# An antibody Fv against a bacterial MaoC family dehydratase

A glutamine on a surface loop was the landmark of this site on the target, a bacterial MaoC family dehydratase. Two heavy-chain loops of the starting antibody converged on it, while the light chain faced neighbouring strands rich in charged side chains.

Target sequence: MKSKKTFGVNLDKIQIGMQESYSCIITEEQVVKFAELSGDKNPIHLDEQYASKSRYKKRLAHGLFCASFFSAMFGTKLPGEGCVYANQKLYFKRPIYIGDMVEASIEVLKIDYAKKKVIFKTICRVKNKIAIDGEAEIFIP

Starting Fv: VH: QVQLVESGAEVKKPGSSVKVSCKASGGTFSQYVISWVRQAPGRGLEWMGRFIPNPGRANYAQNFPGRVTITADKSTSTVYMELRSLTSDDTAVYYCARQENANYAGVWGQGTMVTVSS VL: AIRMTQSPSTLSASVGDRVTITCRASQTVRGYLAWYQQKPGKAPKLLIYDAKKLHSGVPSRFSGSGSGTEFTLTISSLQPDDFATYYCQQIWSARNFTFGQGTRLEIK

Folding the sequences together gives this model.
């Protein structure tokens, strides 16, 4: 018998405690592009003078742009191709500024083999402090 | 059914090390996430760390800096916990426990008594 | 690491009593909490996982509740077999899957 492997990793190869990470420096170009794509053109992200008068004092990256790095890891690394991003809880703990080094990480917390679901811990850190906290639910068909 | 059988009791001198084994049977070893938990006499449970077979690495509790090493031998389905630089405060029962599909432990070894005395 | 504090440390009760043991976390663990029972000379036994879910084979008189930082284990009608020490464990942060200090349930 030949099974057709269309996409993605086998659920049986996923274990509690598996993790992946991704790091990048947040650039002005990235933030401008995300504002354009999403329509979120709030001047707190785009206008240095406006941001300098805010409680943040500098332009912020969009929280959802930084959280998008979890999607990249799910789709390309762990579990990889063919997985379905079913649910995400996010808690924005600290601002992320243009120029910050963001480390995004995902870690397997729980596996439901019967429902083919994996629960991930999802964290973004800046200077080793949690800026974004959360968890995601990934379905592996 | 998965069973965890630990090595026998040990008596050690301060400054030495101990290596406790945990042999798993009744399942697929590559699916075993084995954690280690100790309990001093009359005291509570203390999590020490775990071994994750794929990719084959360990996580350690922060309160044992540099003193604990957790390794495995896949061919014998055995996980080892080594604790170095022993003091009398390390006298305890050392349990191994299996995590299956979440971070809680549903299957436990019988415990290994380690006594550290001069 | 996340500290887990149980109360009371010791609880005296009679067969048939309703007993409640609490567990408080120093920071949120969401619903990632387990409860264990331990009798002298024996390994811990899992009772409840994910704060509220009863492990297979555990009598229905045991229940768990709570989320975030405050959790409760309840025994609705205490039986002789229930006199033991009870531990909570946070299963959220792998830096240290911390246990509470334990609650010893004694016969009155």
């Amino acid at each position: 018998m030949k099974s057709k492997k269309t996409f993605g990793v086998n659920l049986d190869k996923i274990q509690i405690g598996m993790q992946e990470s991704y790091s990048c420096i947040i650039t002005e170009e990235q933030v401008v592009k995300f504002a354009e794509l999403s329509g979120d053109k709030n001047p707190i992200h785009l206008d240095e003078q406006y941001a300098s008068k805010s409680r943040y004092k500098k332009r912020l990256a969009h929280g959802l742009f930084c959280a998008s790095f979890f999607s990249a890891m799910f789709g390309t690394k762990l579990p990889g191709e063919g997985c379905v991003y079913a649910n995400q809880k996010l808690y924005f703990k600290r601002p992320i500024y243009i120029g910050d080094m963001v480390e995004a990480s995902i870690e397997v917390l729980k596996i439901d083999y019967a429902k083919k679901k994996v629960i991930f811990k999802t964290i973004c850190r800046v200077k080793n402090k949690i800026a974004i906290d959360g968890e995601a639910e990934i379905f592996i068909p | 059914q998965v069973q965890l059988v630990e090595s026998g009791a040990e008596v050690k001198k301060p400054g030495s090390s101990v290596k406790v084994s945990c042999k798993a049977s009744g399942g697929t070893f590559s699916q075993y996430v084995i954690s280690w938990v100790r309990q001093a006499p009359g005291r509570g449970l203390e999590w020490m760390g775990r071994f994750i077979p794929n990719p084959g690495r360990a996580n350690y509790a922060q309160n044992f800096p540099g003193r604990v090493t957790i390794t495995a031998d896949k061919s014998t389905s055995t996980v080892y916990m080594e604790l170095r630089s022993l003091t009398s405060d390390d006298t305890a029962v050392y349990y191994c426990a299996r995590q299956e599909n979440a971070n809680y432990a549903g299957v436990w070894g019988q415990g290994t008594m380690v006594t550290v005395s001069s | 690491a996340i500290r887990m504090t149980q109360s009371p440390s010791t609880l005296s009760a009679s067969v048939g009593d309703r007993v409640t043991i609490t567990c408080r976390a120093s920071q949120t663990v969401r619903g990632y909490l387990a409860w264990y029972q331990q009798k002298p000379g024996k390994a811990p036994k899992l009772l409840i996982y994910d704060a509220k879910k009863l492990h297979s084979g555990v009598p229905s008189r045991f229940s768990g509740s709570g989320s975030g930082t405050e959790f409760t284990l309840t025994i609705s009608s205490l039986q002789p077999d229930d006199f033991a020490t009870y531990y909570c464990q946070q299963i959220w942060s792998a830096r240290n899957f911390t246990f509470g200090q334990g609650t010893r349930l004694e016969i009155k």

The structures and binding outcomes described here were all computed, with no measured affinities behind them. Binder residues carry H: or L: for the heavy or light chain, and target residues have no prefix. Numbering is sequential along each chain.

In the starting model, the backbones of H:Ser30 and H:Asn54 hydrogen-bonded to that glutamine, Gln15, and H:Asn101 paired backbone to backbone with Ile111. L:Tyr32 and L:Trp92 lay against Leu109. Salt bridges joined H:Arg50 to Glu107, L:Asp50 to Lys110, and L:Arg30 to Asp133 and Glu135. Each variant was built on and compared with the best design so far, called the baseline.

## Around the target's Ile16 and Glu107

H:N103D changed a CDR-H3 asparagine that only grazed Ile16 and Leu109. Taken alone, this substitution was predicted to make the Fv bind far less tightly than the baseline. The variant had no reliable pose, so its contacts could not be read. One plausible cost was placing a carboxylate, which needs water or polar partners, beside two hydrocarbon side chains.

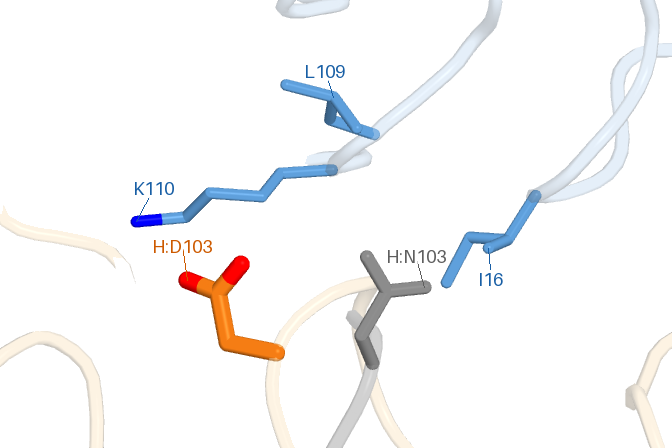
H:N103D near Ile16, Leu109 and Lys110, with the old side chain in gray, the new one in orange and target residues in blue. Each close-up shows one of several predicted models, with close polar atoms joined by dashes; the text counts only contacts that most of the models share.

H:Q31H and H:V33F came together in CDR-H1, where the glutamine had brushed Gln15 and the valine had rested on Ile16. In their presence, modelled binding appeared greatly diminished, and the starting design remained the baseline. No trustworthy arrangement of the complex emerged. Phenylalanine may have been too bulky for the space beside Ile16, but its effect could not be separated from that of the histidine.

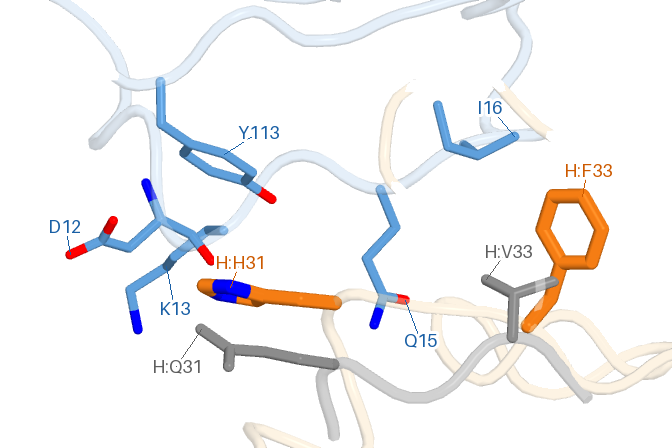
H:Q31H and H:V33F, overlaid on the earlier design's pose, near the target's Asp12, Lys13, Gln15, Ile16 and Tyr113.

L:A94S added a hydroxyl to a CDR-L3 alanine that scarcely reached Glu107. Compared with the baseline, it produced tighter predicted binding and was carried forward. L:Ser94 formed a hydrogen bond to Glu107. The likely advantage was that serine gave the carboxylate another polar partner while taking up little extra room.

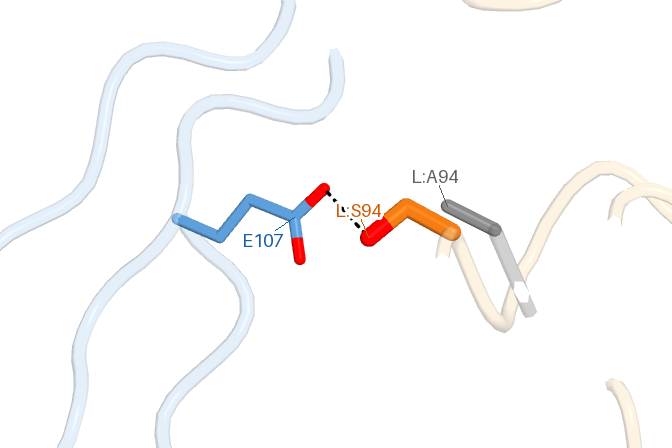
L:A94S beside the target's Glu107.

## The target's Gln15 loop and adjoining strands

H:P55R replaced a CDR-H2 proline that had no lasting contact with the target. After this substitution, the Fv was expected to bind more loosely, and the baseline stood. The arginine lay against Met18, while H:Val33 and H:Asn54 gained packing with Gln15. These added contacts did not explain the decline. Perhaps, in this version of the loop, they failed to repay the loss of proline's rigidity.

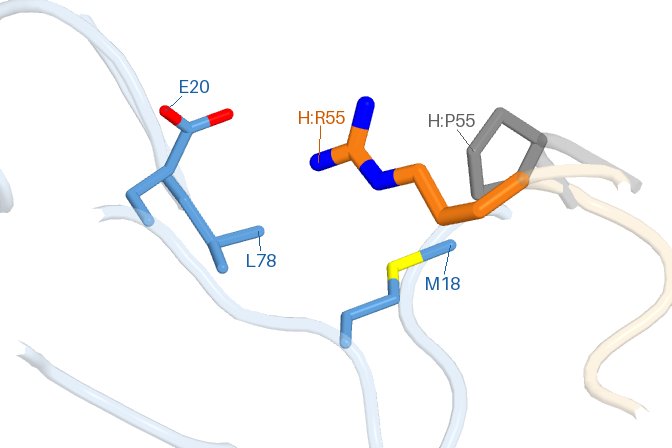
H:P55R with the target's Met18, Glu20 and Leu78.

The next variant combined H:S30T with H:R57P. The serine's backbone had hydrogen-bonded to Gln15, and the arginine had lightly touched Gln19. In predicted binding, the advantage went to the baseline by a wide margin. H:Thr30 kept the backbone bond, and H:Pro57 made no persistent contact. H:Asn54 lost both its bond to the Lys13 backbone and its packing with Met18, although H:Asn103 gained a bond to the Leu109 backbone. Proline might have distorted CDR-H2, but neither substitution was tested separately.

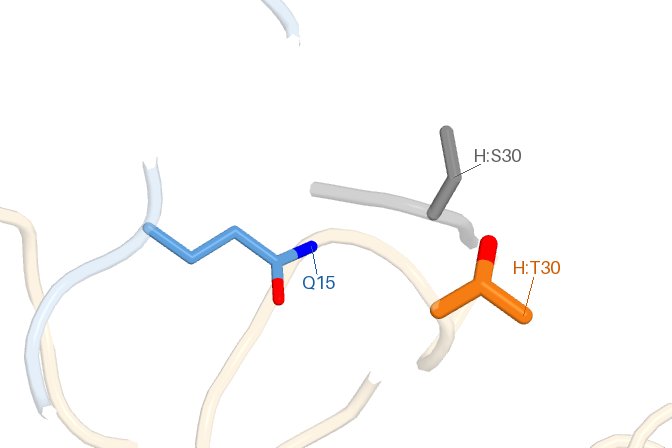
H:S30T beside the target's Gln15.

H:N103Q lengthened the asparagine at the fringe of Ile16 and Leu109 by one methylene group. On evaluation, this variant was computed to bind more weakly than the baseline and was set aside. The glutamine packed against both residues and hydrogen-bonded to the Leu109 backbone, and L:Lys53 no longer sat close to the like-charged Lys110. All of this looked favorable, leaving the result unexplained by contacts. Together with H:N103D, it suggested that the position suited a short, neutral side chain.

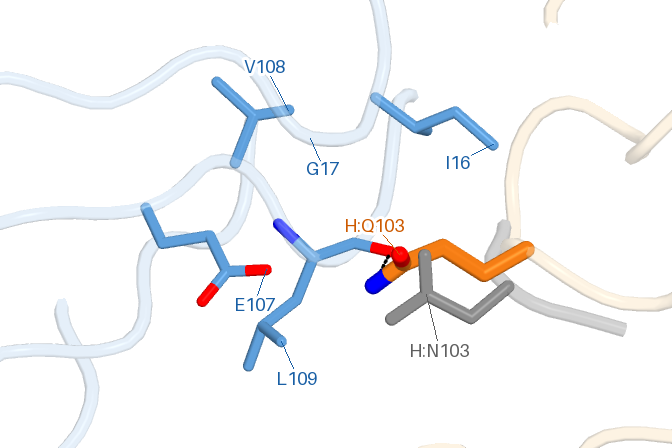
H:N103Q among the target's Ile16, Gly17, Glu107, Val108 and Leu109.

L:S94H exchanged the serine that hydrogen-bonded to Glu107 for histidine. On its own, it gave a variant predicted to bind much less tightly than the baseline, so serine stayed. The variant could not be placed on the target with confidence. Histidine can also donate hydrogen bonds, but both alanine and serine had fared better, which suggested that there was too little room for a ring.

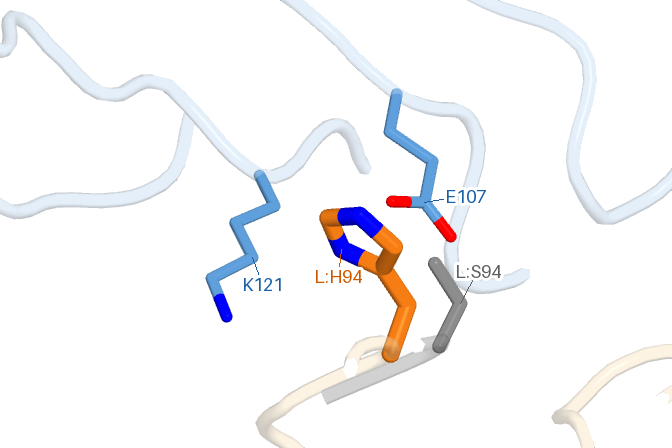
L:S94H with the target's Glu107 and Lys121.

## From the target's Tyr113 across to Gln19

H:E100Y put an aromatic ring in place of a CDR-H3 glutamate that had only skimmed Ile16. With tyrosine present, computed binding appeared enhanced, and the variant became the baseline, retaining L:A94S. H:Tyr100 packed against Tyr113, while H:Asn54 lost its hydrogen bond to the Lys13 backbone. Contact between the two rings probably outweighed that loss, and removing a charge near Ile16 may also have helped.

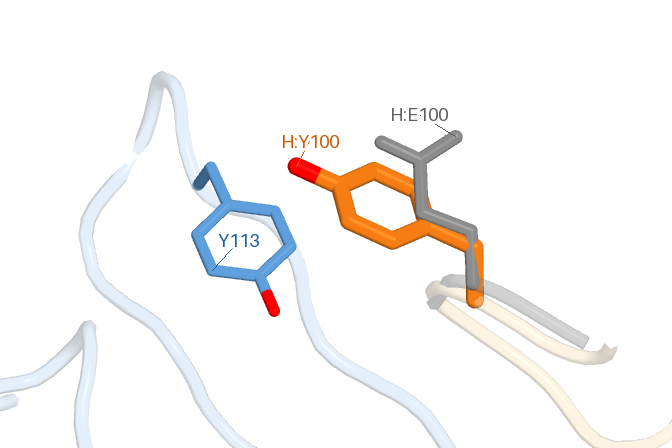
H:E100Y beside the target's Tyr113.

H:N101Y and L:R30L altered both chains at once. The asparagine had shared a backbone hydrogen bond with Ile111 and lain against Ile111 and Tyr113. The arginine had rested on Tyr91 and formed salt bridges with Asp133 and Glu135. After these substitutions, the Fv was predicted to bind more loosely, and neither was kept. H:Tyr101 preserved the asparagine's contacts and H:Gln99 gained packing with Ile16, but L:Leu30 retained only the Tyr91 contact. The missing salt bridges were a plausible cause, although a cost from the tyrosine could not be excluded.

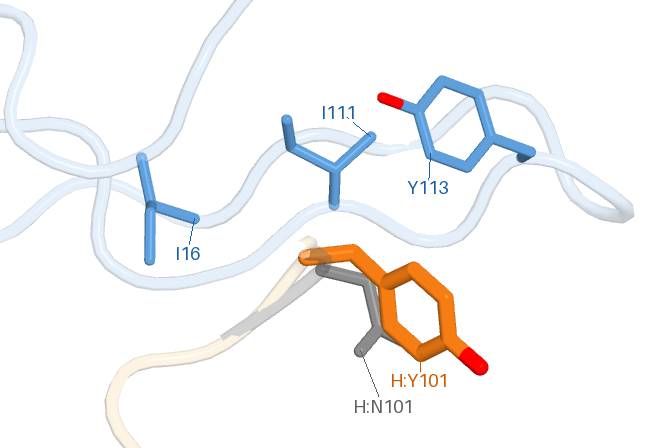
H:N101Y with the target's Ile16, Ile111 and Tyr113.

H:Q31E turned the amide that brushed Gln15 into an acid of nearly the same shape. Set against the baseline, the variant was at a large disadvantage in predicted binding and was dropped. It yielded no dependable pose. Since size hardly changed, charge was the likely problem, possibly through repulsion from nearby Asp12. Even a residue with little direct contact could therefore be sensitive to substitution.

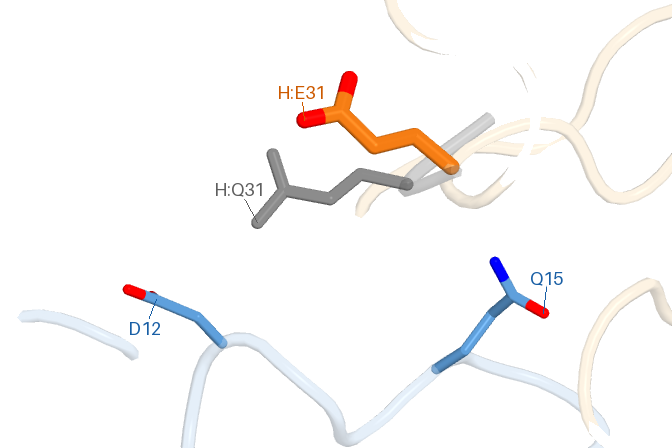
H:Q31E near the target's Asp12 and Gln15.

H:R57F was paired with H:Y100L. In the current baseline, the arginine hydrogen-bonded to the Gly17 backbone and lay along Gln19, while the tyrosine met Tyr113. When evaluated, this variant was modelled as binding more weakly, leaving the baseline unchanged. H:Phe57 only grazed Gly17 and Gln19, and H:Leu100 hardly reached Ile16 and Tyr113. Elsewhere, H:Gln99 gained packing with Ile16 and L:Arg95 a hydrogen bond to Asn128. These apparently did not offset the thinner contacts at the substituted positions, either of which could have been responsible.

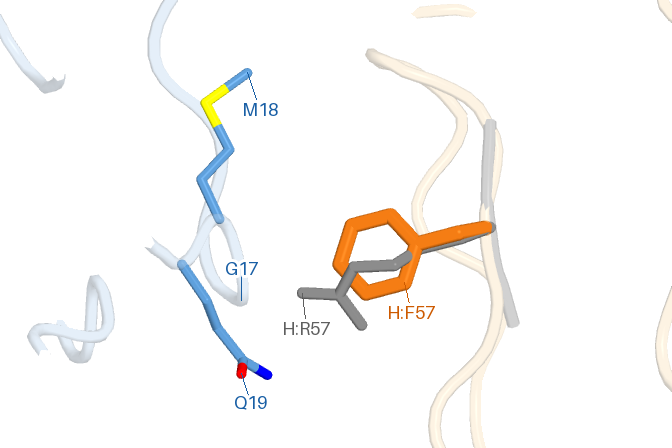
H:R57F with the target's Gly17, Met18 and Gln19.

## The target's Lys121 and the surface around Gln15

L:S93N replaced a CDR-L3 serine in marginal contact with Lys121. Taken alone, it was predicted to leave binding about as tight as the baseline's, and it was not adopted. The asparagine's contact with Lys121 was just as faint, consistent with one small polar group replacing another at the rim. H:Arg57 lost its contacts with Gly17 and Gln19 at no evident cost.

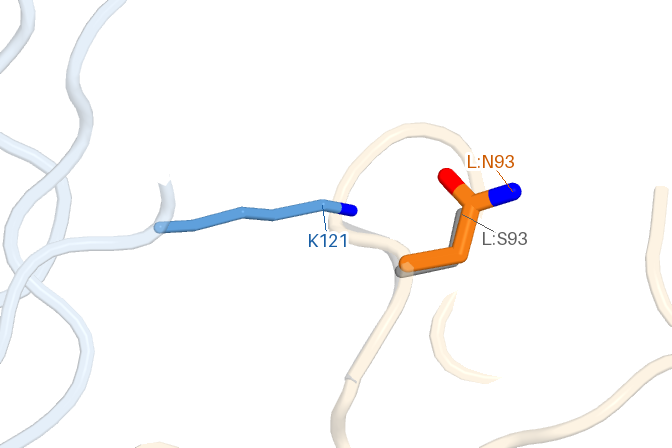
L:S93N beside the target's Lys121.

H:S30R placed a long, charged side chain where serine had bonded to Gln15 through its backbone. In its presence, modelled binding appeared essentially unaffected, and the baseline kept serine. H:Arg30 made the same backbone bond, as threonine had earlier. A main-chain interaction can survive very different side chains, which probably accounted for the tolerance.

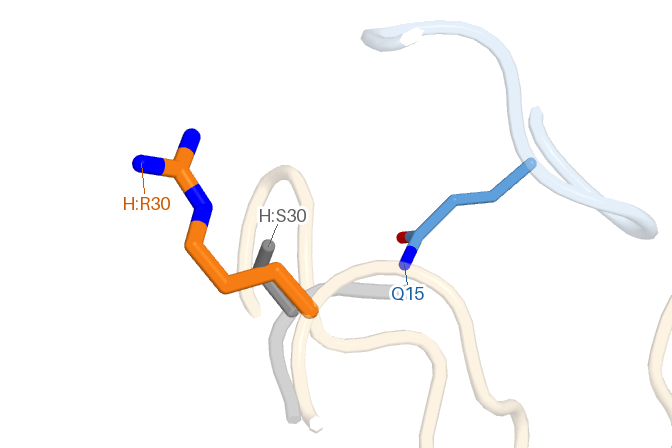
H:S30R beside the target's Gln15.

H:N54L gave CDR-H2 a nonpolar side chain in place of an asparagine that lay against Met18 and bonded to Gln15 through its backbone. Compared with the baseline, it produced roughly equivalent predicted binding, so the baseline did not change. Leucine kept both contacts and added packing with Gln15, while H:Gln99 gained contact with Ile16. The similarly sized side chain seemed to fit without bringing a net benefit.

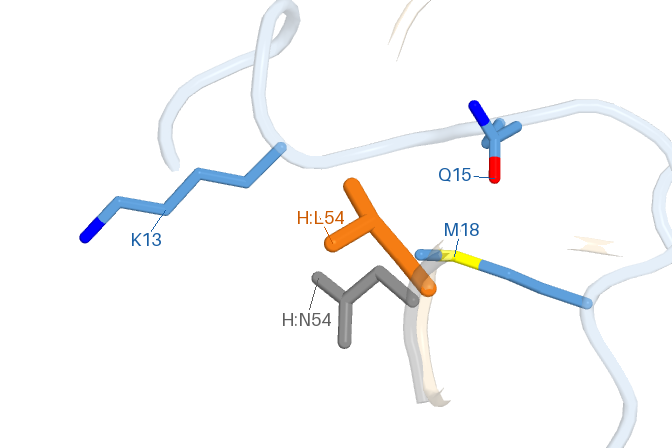
H:N54L with the target's Lys13, Gln15 and Met18.

H:N54L and H:P55R were then combined, replacing the asparagine that engaged Gln15 and Met18 and the proline that had no stable partner. After the double substitution, the Fv was expected to bind more tightly, and it became the baseline. H:Leu54 kept the backbone bond and nestled against Lys13, Gln15 and Met18. H:Arg55 lay across Met18, hydrogen-bonded to the Gln19 backbone and formed a salt bridge with Glu20. H:Val33 and H:Ile52 gained packing with Gln15, whereas H:Arg57 lost its Gly17 and Gln19 contacts and H:Asn101 its packing with Ile111.

Separately, the leucine had been neutral and the arginine unfavorable, so the gain belonged to the pair. A reasonable inference was that leucine seated the loop in a way that let arginine reach its polar partners.

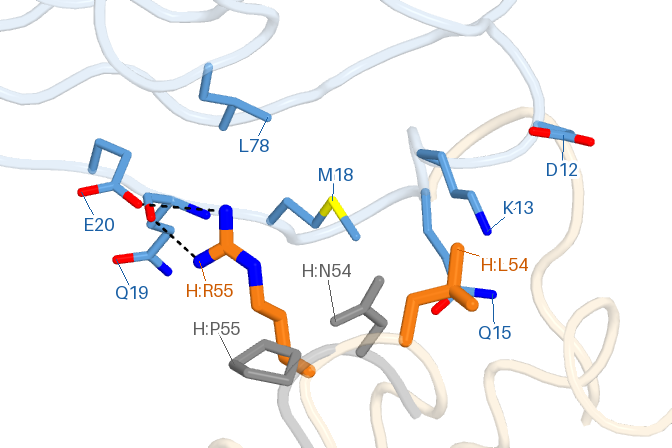
H:N54L and H:P55R among target residues including Lys13, Gln15, Met18, Gln19 and Glu20.

## The whole interface

The best design carried L:A94S, H:E100Y, H:N54L and H:P55R. It was predicted to bind far better than the starting Fv, and its interface was modelled with confidence.

Final Fv: VH: QVQLVESGAEVKKPGSSVKVSCKASGGTFSQYVISWVRQAPGRGLEWMGRFIPLRGRANYAQNFPGRVTITADKSTSTVYMELRSLTSDDTAVYYCARQYNANYAGVWGQGTMVTVSS VL: AIRMTQSPSTLSASVGDRVTITCRASQTVRGYLAWYQQKPGKAPKLLIYDAKKLHSGVPSRFSGSGSGTEFTLTISSLQPDDFATYYCQQIWSSRNFTFGQGTRLEIK

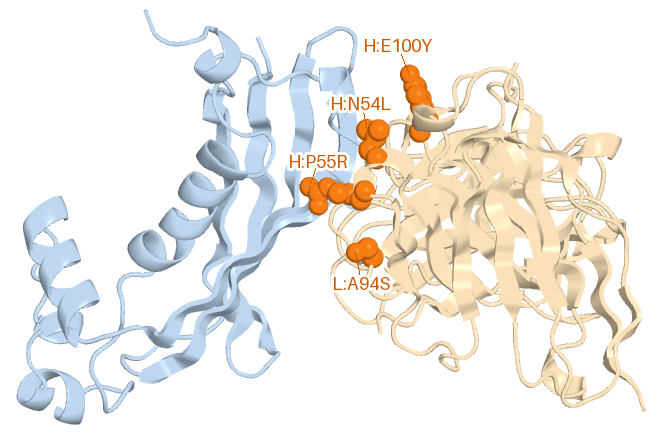
The final complex, with the target in pale blue, the binder in pale orange and side chains that differ from the start as orange spheres.

Around Gln15 and Met18, the predictions favored nonpolar H:Leu54 together with a long, positive H:Arg55 that reached Glu20. They also favored an aromatic ring at H:Tyr100 against Tyr113, and a small hydrogen-bond donor at L:Ser94 facing Glu107.

These additions surrounded contacts that persisted from start to finish. Heavy-chain positions 30 and 54 supplied backbone bonds to Gln15, and H:Asn101 supplied one to Ile111. The aromatic L:Tyr32 and L:Trp92 covered Leu109, while H:Arg50, L:Asp50 and L:Arg30 complemented the charges of Glu107, Lys110 and Asp133. None of those aromatic or charged residues was varied alone, so their importance was inferred mainly from the models.

The predictions disfavored an acid at H:Gln31, an acid or a longer amide at H:Asn103, histidine's ring at L:Ser94, and H:Arg55 without its neighbouring leucine. Paired substitutions gave less certain warnings against bulk at H:Val33, proline at H:Arg57 and loss of charge at L:Arg30. Extra contacts alone were a poor guide: the favored side chains matched their part of the target in size and charge, and suited their neighbours in the loop.